Student: A helical lysine, met by two antibody glutamates, stands out in this site on 4a-hydroxytetrahydrobiopterin dehydratase from Leptospira wolffii.

The target sequence is: MNNSPRPVTDDELRKELPLGWEVVEASGIKKLRKTYELTKYSSGIDLVIKLAGLADTMDHHPDILLGYRVVKVEIYTHTIEGISALDLQFAIAAEKIHLKE

The starting antibody Fv is: VH: QVQLQQWGAGLLKPSETLSLTCAVYGVSVDFSFSYWIRQPPGKGLEWIGEIFVHGLTDYNPSLKSRVTISVDTSKNQFSLKLSSVTAADTAVYYCARERIKTKLDPGLYLDIWGQGTMVTVSS VL: DIQMTQSPSSLSASVGDRVTITCRASQSIGKGLNWYQQKPGKAPKLLIYAYRIANSGVPSRFSGSGSGTDFTLTISSLQPEDFATYYCQQDKSDPWTFGQGTKLEIK

Here is the predicted structure of the unmutated complex.
């Protein structure tokens, strides 16, 4: 199956990466990351549930860590070992979800 | 410069399908939400629905059974179809887009609208 | 659906007046309130988002305030170009809903 998403360009990241998202690097692999800070622990659970729904719709899944009034989200594309258009689109849709909270 | 241009038939008979297209210039539909809004004559605004890539759609429940919003990423366009129209569907129809704040543009919330298309459904 | 109720429905005022338009949501929408200005024959133009933040290029005489369910748009010194219809809109919950509008006429 030839369904690897295209790599994101540096210009696309510069122009389109939502505020609060960062490019990070771990073990030579670039990823997108955001840490959401929340006023209540239960708001973090609600956000995780909504982000999981988004991931299932896109068939593209982040690592999500629920901590005490924080939610850390990391996403990348394993098949290209880096950041694809799917990762950037996930970040954009996640911000739409969070802004509605 | 970001612009939206819209087109489609402005006069319909009852039971026909309304079909409108919106072309997006200066920015990619791949990275922005697109939506349709209508305004009946002398009345307020009604949100019809929105779309993002990957089939991320949401429709106004009052219209959901008759509405389809689509995106064509190769043409950088999105469209509205509204089936089984009646006189109650007479309105000015607007396409619009929304861009989430970015690192490059942290102080801007961009909300760009098309010019509007008057659609009249005859009695 | 969250219903948005604006007051007043219409208003006449003179250049230089302070004008206040209110908007009430049927349930809490947090900060999710936007204000639009619409002139005849034109698409709406976003003035205020997140209930208080002015969009780029919006004159400083426009300001927003409020919280939760009750919100206010204020024009501190009315100008001739402010003759328009004003709408509030909530973006907390789908479907997005708009107030019925306030038509501002200049005496």
């Amino acid at each position: 199956m030839n369904n690897s998403p295209r790599p994101v360009t540096d210009d696309e990241l510069r122009k389109e990466l939502p505020l609060g998202w960062e490019v990070v690097e771990a073990s030579g692999i670039k990823k997108l990351r955001k840490t959401y800070e929340l006023t209540k622990y239960s708001s973090g659970i609600d956000l995780v549930i909504k982000l999981a729904g988004l991931a299932d719709t896109m068939d593209h899944h982040p690592d999500i860590l629920l901590g005490y009034r924080v939610v850390k989200v990391e996403i990348y594309t394993h098949t290209i070992e880096g950041i694809s258009a799917l990762d950037l689109q996930f970040a954009i849709a996640a911000e739409k979800i969070h802004l509605k909270e | 410069q970001v612009q939206l241009q819209q087109w489609g038939a402005g006069l319909l008979k009852p039971s026909e399908t309304l079909s409108l297209t919106c072309a997006v210039y200066g920015v990619s539909v791949d990275f922005s939400f697109s939506y349709w809004i209508r305004q009946p004559p002398g009345k307020g605004l009604e949100w019809i629905g929105e779309i993002f890539v990957h089939g991320l759609t949401d429709y106004n429940p009052s219209l959901k059974s008759r509405v389809t919003i689509s995106v064509d990423t190769s043409k950088n366009q999105f469209s509205l179809k509204l089936s089984s129209v009646t006189a109650a569907d007479t309105a000015v129809y607007y396409c619009a887009r929304e861009r989430i704040k970015t690192k490059l543009d942290p102080g801007l919330y961009l909300d760009i609208w098309g010019q509007g298309t008057m659609v009249t459904v005859s009695s | 659906d969250i219903q948005m109720t604006q007051s007043p429905s219409s208003l006449s005022a003179s250049v230089g007046d302070r004008v206040t338009i209110t908007c009430r949501a049927s349930q809490s929408i947090g900060k999710g309130l936007n204000w639009y200005q619409q002139k005849p024959g034109k698409a709406p133009k976003l003035l205020i988002y997140a209930y208080r933040i002015a969009n780029s290029g919006v004159p400083s005489r426009f300001s927003g305030s409020g919280s939760g369910t009750d919100f206010t748009l204020t024009i501190s010194s009315l100008q001739p170009e402010d003759f328009a219809t004003y709408y509030c809109q909530q973006d907390k919950s789908d479907p997005w809903t708009f107030g019925q509008g306030t038509k501002l006429e200049i005496k």

How should I read the interface?

Tutor: Every structure and outcome here is a model's prediction, plausible but untested by experiment. Numbering runs sequentially along each chain, with no antibody scheme. That lysine is target Lys96, paired with heavy-chain Glu50 and Glu98. Its helix also presents Gln89, Ile92 and Ala93 to the heavy-chain loops.

Student: What does heavy-chain F33Y do?

Tutor: Computed binding goes up, and this mutant becomes the baseline. In CDR-H1, Phe33 lies against target Ile92, Ala93 and Lys96. Tyrosine keeps the latter two contacts, and nearby heavy-chain Tyr35 gains a hydrogen bond to Lys96, which may explain the improvement.

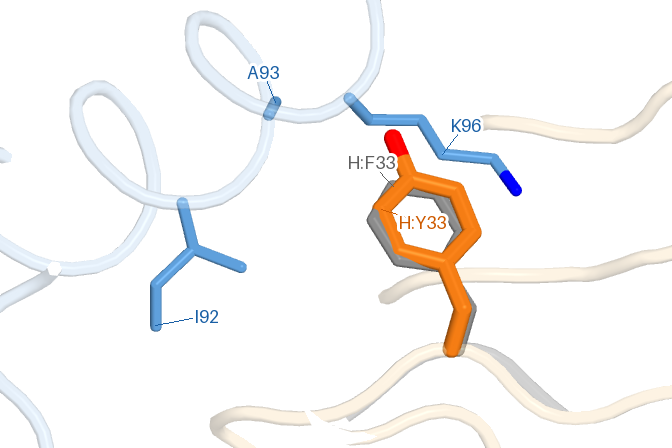
Heavy-chain F33Y, with the old side chain gray, the new one orange, and target Ile92, Ala93 and Lys96 blue. Here and below, any dashes link polar atoms that lie close in one sampled model; the text goes by what most predictions agree on, which may be fewer bonds.

Student: And heavy-chain Y33A/L56V/K101R?

Tutor: It is far less likely to bind, by the model, so the baseline stays. Ala33 loses target Ala93 and Lys96, while Val56 in CDR-H2 loses target Leu54 and only grazes Thr57. Arg101 in CDR-H3 preserves the backbone hydrogen bond to target Leu19, so the two shortened side chains are the likelier cause.

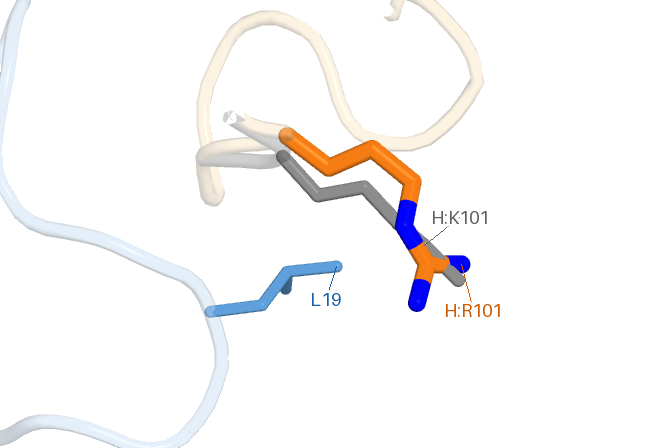
Heavy-chain K101R beside target Leu19.

Student: What about heavy-chain D30Q/S32Y?

Tutor: Computed binding rises, and both substitutions carry forward. Position 30 trades a salt bridge with target Arg6 and a backbone hydrogen bond to Gln89 for a glutamine hydrogen bond to Gln89. Ser32 has no lasting contact, whereas the longer tyrosine rests against target Glu16 and hydrogen-bonds to it. Either change could be responsible.

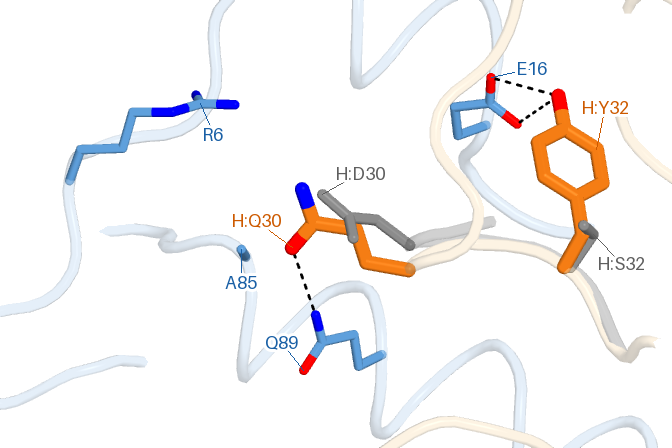
Heavy-chain D30Q/S32Y with target Arg6, Glu16, Ala85 and Gln89.

Student: How does heavy-chain I100L fare?

Tutor: Computed binding is about level, and Ile100 stays. This CDR-H3 isoleucine touches target Pro18, while leucine just brushes Glu16. The Pro18 contact seems to matter little.

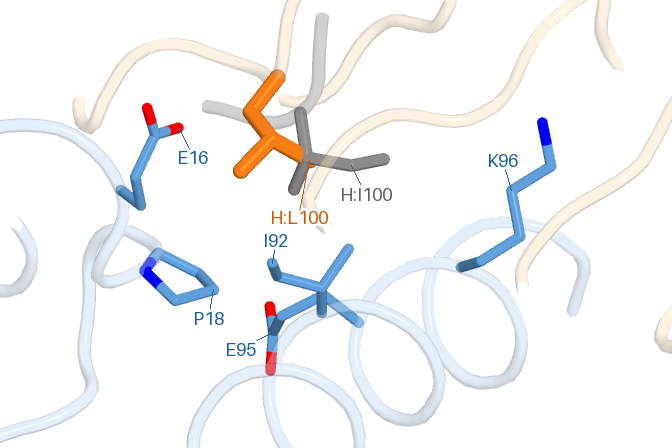
Heavy-chain I100L among target Glu16, Pro18, Ile92, Glu95 and Lys96.

Student: And heavy-chain Y33F/K101R?

Tutor: By the model, it is about as likely to bind, so neither substitution is kept. Phe33 retains the contacts tyrosine now makes with target Ile92 and Lys96, and adds Ala93. Arg101 holds target Leu19 through the backbone, as lysine does. In this setting, the ring at 33 appears more important than its hydroxyl.

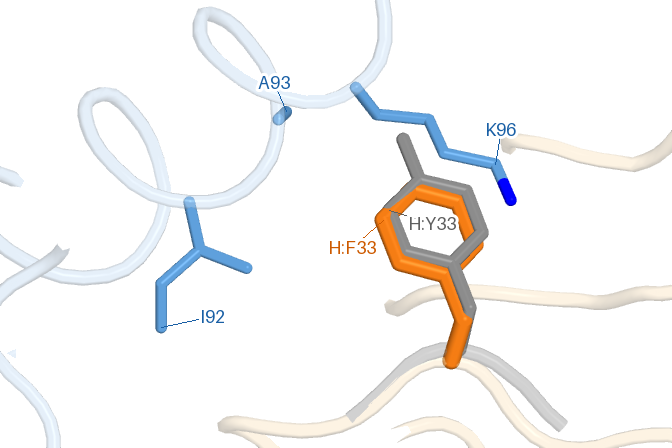
Heavy-chain Y33F with target Ile92, Ala93 and Lys96.

Student: What happens with heavy-chain F31E/T102I plus light-chain D94Q?

Tutor: Computed binding falls sharply, and the baseline stands. There, heavy-chain Phe31 nestles among target Glu16, Ala85, Leu88, Gln89 and Ile92, heavy-chain Thr102 meets Glu16 and Leu17, and light-chain Asp94 pairs with target Lys100. The mutant cannot be placed reliably, so its contacts are unknown. Putting an acid in a partly greasy, partly acidic pocket could hurt, as could removing a salt bridge.

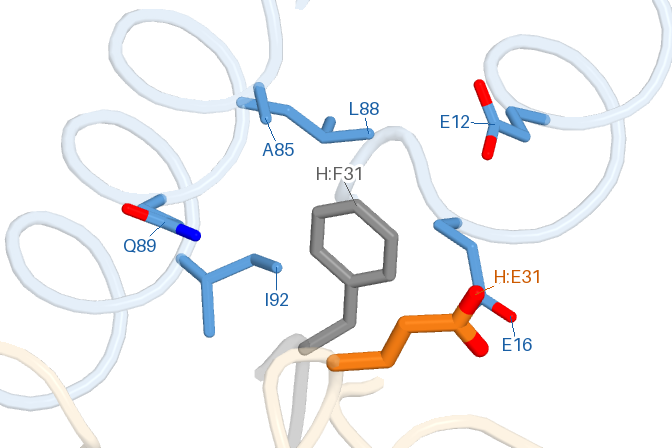
Heavy-chain F31E laid onto the baseline pose, with target Glu12, Glu16, Leu88 and Ile92.

Student: What about heavy-chain F31Y plus light-chain G30R/D91W?

Tutor: This mutant is more likely to bind, by the model, and becomes the baseline. Heavy-chain Tyr31 keeps the ring's contacts and adds a hydrogen bond to target Glu12. Neither original light-chain residue has a steady contact, but Trp91 in CDR-L3 now covers target Leu99, and Arg30 in CDR-L1 skims target Glu101. The hydroxyl and the added hydrophobic contact may both help, despite a lost salt bridge between heavy-chain Glu50 and target Lys100.

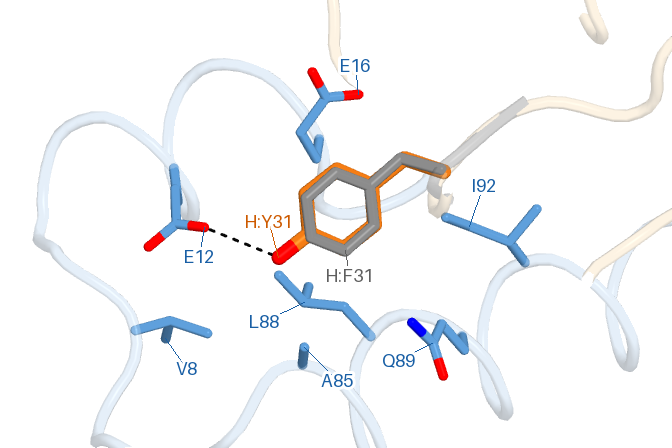
Heavy-chain F31Y with target Glu12, Glu16, Ala85, Leu88, Gln89 and Ile92.

Student: And heavy-chain Y31E/F52W/P106W?

Tutor: Computed binding drops steeply, so nothing is kept. The substitutions replace Tyr31 in its pocket, Phe52 against target Gln89, Ile92 and Ala93, and Pro106 against target Leu99. No trustworthy arrangement emerges for the mutant. Glutamate at 31 is again suspect, but either bulky tryptophan might also crowd the helix.

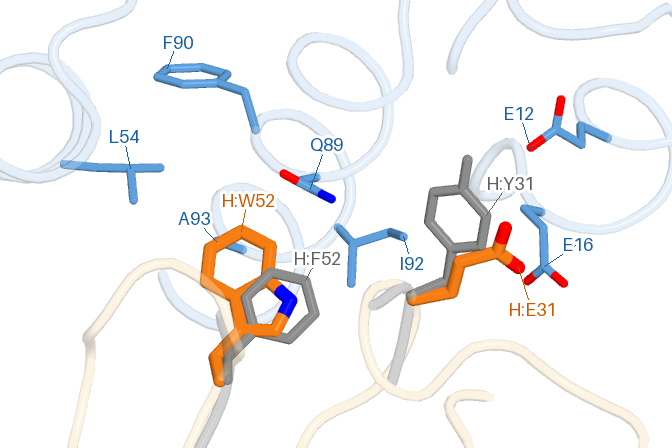
Heavy-chain Y31E/F52W laid onto the baseline pose, with target Glu12, Glu16, Gln89, Ile92 and Ala93.

Student: How about heavy-chain Q30E/Y33F/V53P?

Tutor: By the model, it is less likely to bind, and it is set aside. Glu30 gains a salt bridge to target Arg6 but sits near the like-charged Glu12, and its bond to Gln89 now involves backbone. Phe33 adds target Ala93 to its Lys96 contact, while Pro53 nearly loses valine's hold on Gln89. Repulsion and looser packing may outweigh the gains.

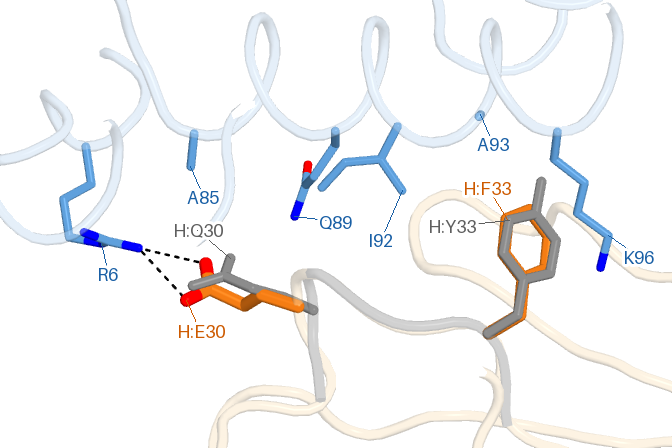
Heavy-chain Q30E/Y33F with target Arg6, Gln89, Ala93 and Lys96.

Student: What does heavy-chain Q30D/Y31F give?

Tutor: Computed binding goes down, so Gln30 and Tyr31 remain. Aspartate recovers target Arg6 and the backbone bond to Gln89. Phenylalanine fills the pocket but cannot hydrogen-bond to target Glu12. This suggests that neutral hydrogen-bond donors suit this acidic corner, though the two effects are not separated.

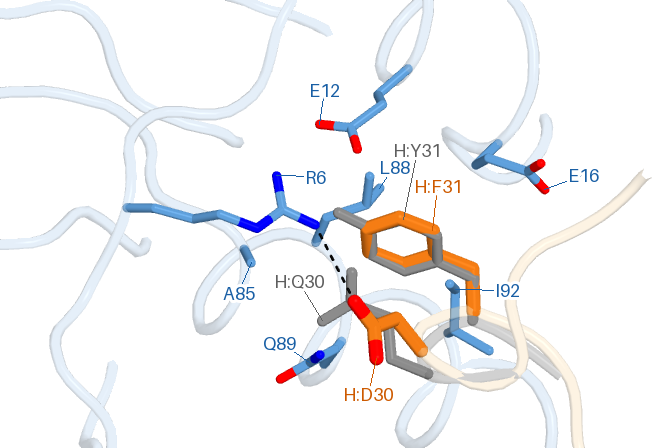
Heavy-chain Q30D/Y31F with target Arg6, Glu12, Glu16 and Gln89.

Student: And heavy-chain Q30W/F52Y/I100P?

Tutor: The model makes it less likely to bind, leaving the baseline unchanged. Trp30 leans on target Ala85 and swaps glutamine's bond to Gln89 for a backbone one. Tyr52 keeps the ring's packing and bonds to the Gln89 backbone, while Pro100 loses target Lys96. Losing the glutamine or constraining CDR-H3 with proline might cost more than the new contacts repay.

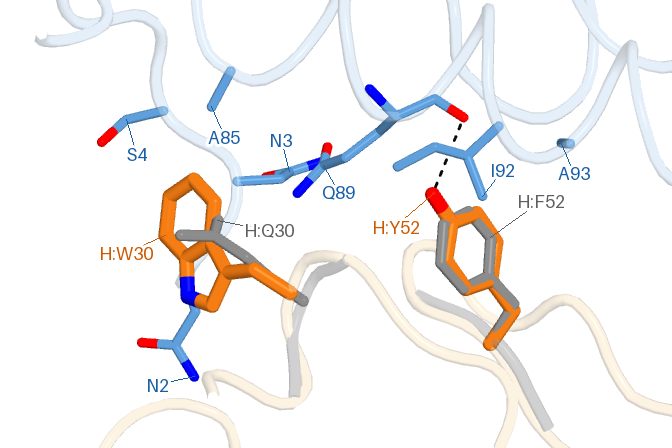
Heavy-chain Q30W/F52Y with target Ala85, Gln89, Ile92 and Ala93.

Student: What about heavy-chain T102L?

Tutor: Computed binding hardly moves, and Thr102 is retained. Leucine keeps threonine's contact with target Glu95 and adds Pro18 and Leu19, but heavy-chain Leu108 loses target Lys100. The changes may cancel.

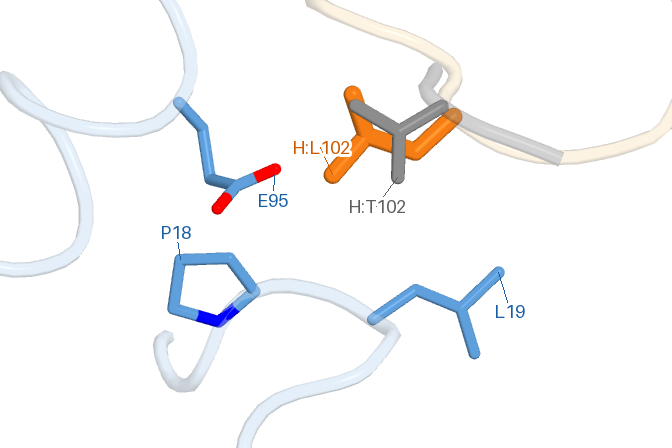
Heavy-chain T102L with target Pro18, Leu19 and Glu95.

Student: And heavy-chain Y31L?

Tutor: That mutant is much less likely to bind, by the model, so Tyr31 stays. Leucine still reaches target Glu16, Leu88 and Ile92, but loses Ala85, Gln89 and the Glu12 hydrogen bond. As a lone substitution, it shows that this position matters. Hydrophobicity alone seems insufficient without the breadth of an aromatic ring.

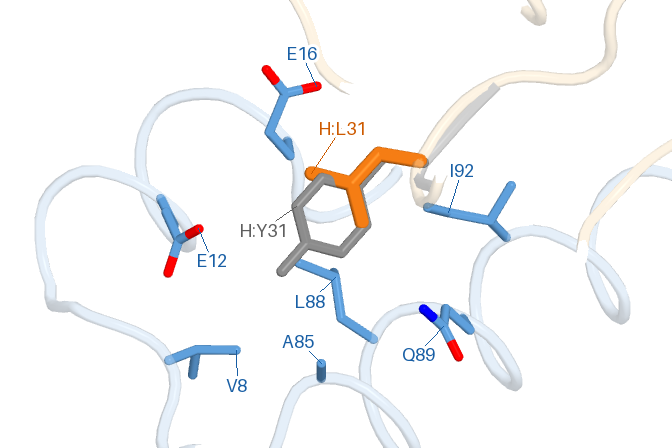
Heavy-chain Y31L with target Glu12, Glu16, Ala85, Leu88, Gln89 and Ile92.

Student: How does heavy-chain Y31S/Y33G/G107S do?

Tutor: There is a large fall in computed binding, and the mutant is dropped. Ser31 loses the pocket and Gly33 loses target Lys96, while position 107 grazes target Leu99 either way. The antibody shifts, and heavy-chain Gln30 and Phe52 let go of target Gln89. The two rings probably help seat the neighbouring residues too.

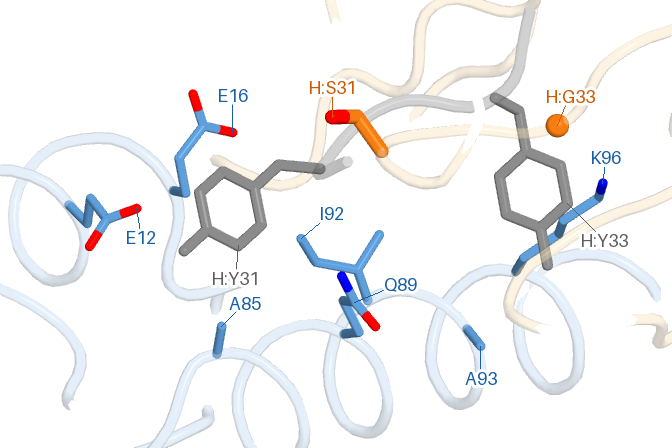
Heavy-chain Y31S/Y33G with target Glu12, Glu16, Gln89, Ile92 and Lys96.

Student: What does heavy-chain V53L do?

Tutor: Computed binding declines, so Val53 remains. Both side chains lie against target Gln89, and that contact does not explain the result. Elsewhere, heavy-chain Ile100 loses target Lys96, perhaps because the longer leucine alters the fit.

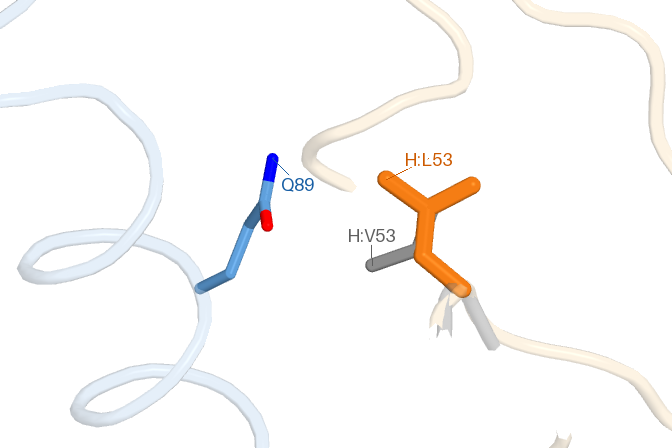
Heavy-chain V53L beside target Gln89.

Student: And heavy-chain F52I/I100A/T102E?

Tutor: By the model, it is far less likely to bind, and none of it carries forward. Ile52 keeps target Ile92 but loses Gln89 and Ala93. Ala100 and Glu102 lose target Lys96 and Glu95 respectively, and heavy-chain His54 no longer bonds to Gln89. Reduced packing and an acid placed near Glu95 could both contribute.

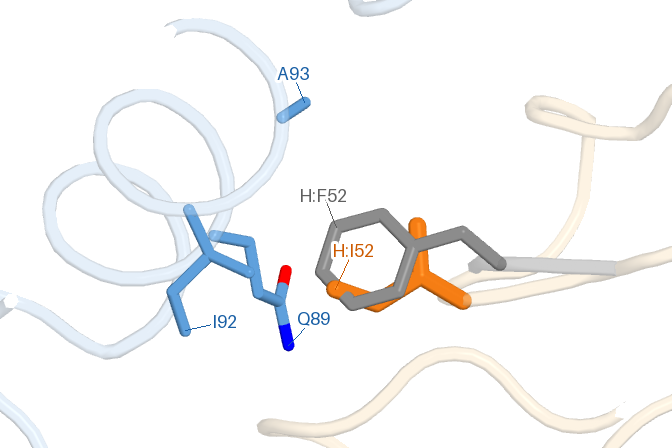
Heavy-chain F52I with target Gln89, Ile92 and Ala93.

Student: What about heavy-chain F52S?

Tutor: Computed binding goes down, and Phe52 stays. Serine gives up target Gln89, Ile92 and Ala93, and the bond from heavy-chain His54 to Gln89 disappears again. The ring seems both to cover the helix and to support its CDR-H2 neighbour.

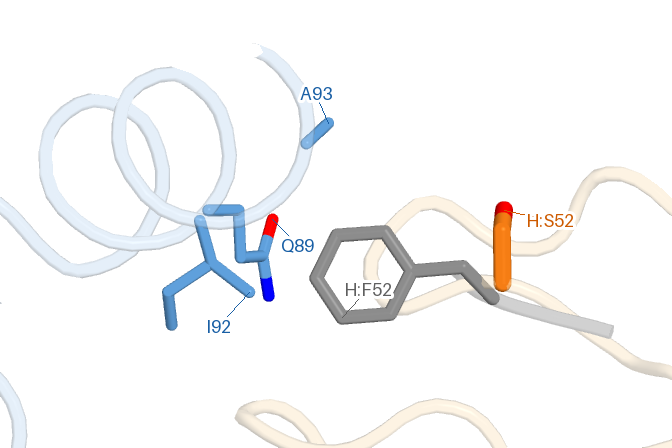
Heavy-chain F52S with target Gln89, Ile92 and Ala93.

Student: Which design comes out best overall?

Tutor: The one carrying heavy-chain D30Q/F31Y/S32Y/F33Y and light-chain G30R/D91W. By the model, it is far more likely to bind than the start, and its interface is predicted with confidence.

Its sequence is: VH: QVQLQQWGAGLLKPSETLSLTCAVYGVSVQYYYSYWIRQPPGKGLEWIGEIFVHGLTDYNPSLKSRVTISVDTSKNQFSLKLSSVTAADTAVYYCARERIKTKLDPGLYLDIWGQGTMVTVSS VL: DIQMTQSPSSLSASVGDRVTITCRASQSIRKGLNWYQQKPGKAPKLLIYAYRIANSGVPSRFSGSGSGTDFTLTISSLQPEDFATYYCQQWKSDPWTFGQGTKLEIK

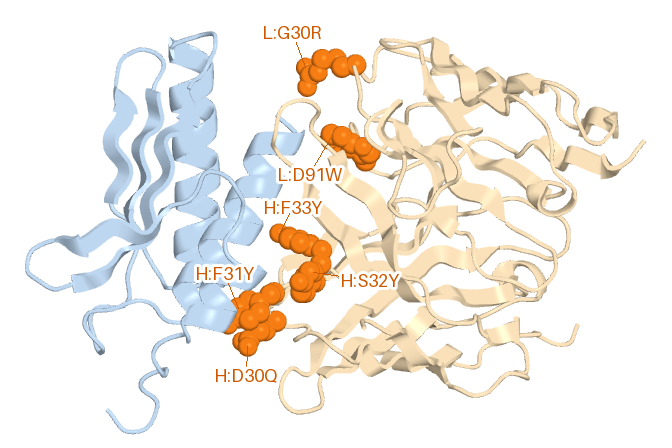
The final complex, with the target pale blue, the binder pale orange, and side chains that differ from the start as orange spheres.

Student: So what does this target want from a binder?

Tutor: The predictions favor aromatic rings along the target helix from Ala85 to Lys96. The clearest case is heavy-chain 31, where tyrosine fills the pocket and reaches target Glu12, followed by phenylalanine at heavy-chain 52 and a ring at 33.

Around these, the favored design offers heavy-chain Gln30 and His54 to target Gln89, heavy-chain Tyr32 to target Glu16, and heavy-chain Tyr35, Glu50 and Glu98 to target Lys96. Light-chain Trp91 and Asp94 meet target Leu99 and Lys100. None of these supporting residues is tested alone.

In the heavy chain, the predictions disfavor replacing the rings with smaller side chains or lengthening Val53 to leucine. Mutants with acids at 30, 31 or 102, near the target's glutamates, also lose computed binding, though always alongside other substitutions. Leucine at 100 or 102 makes little predicted difference.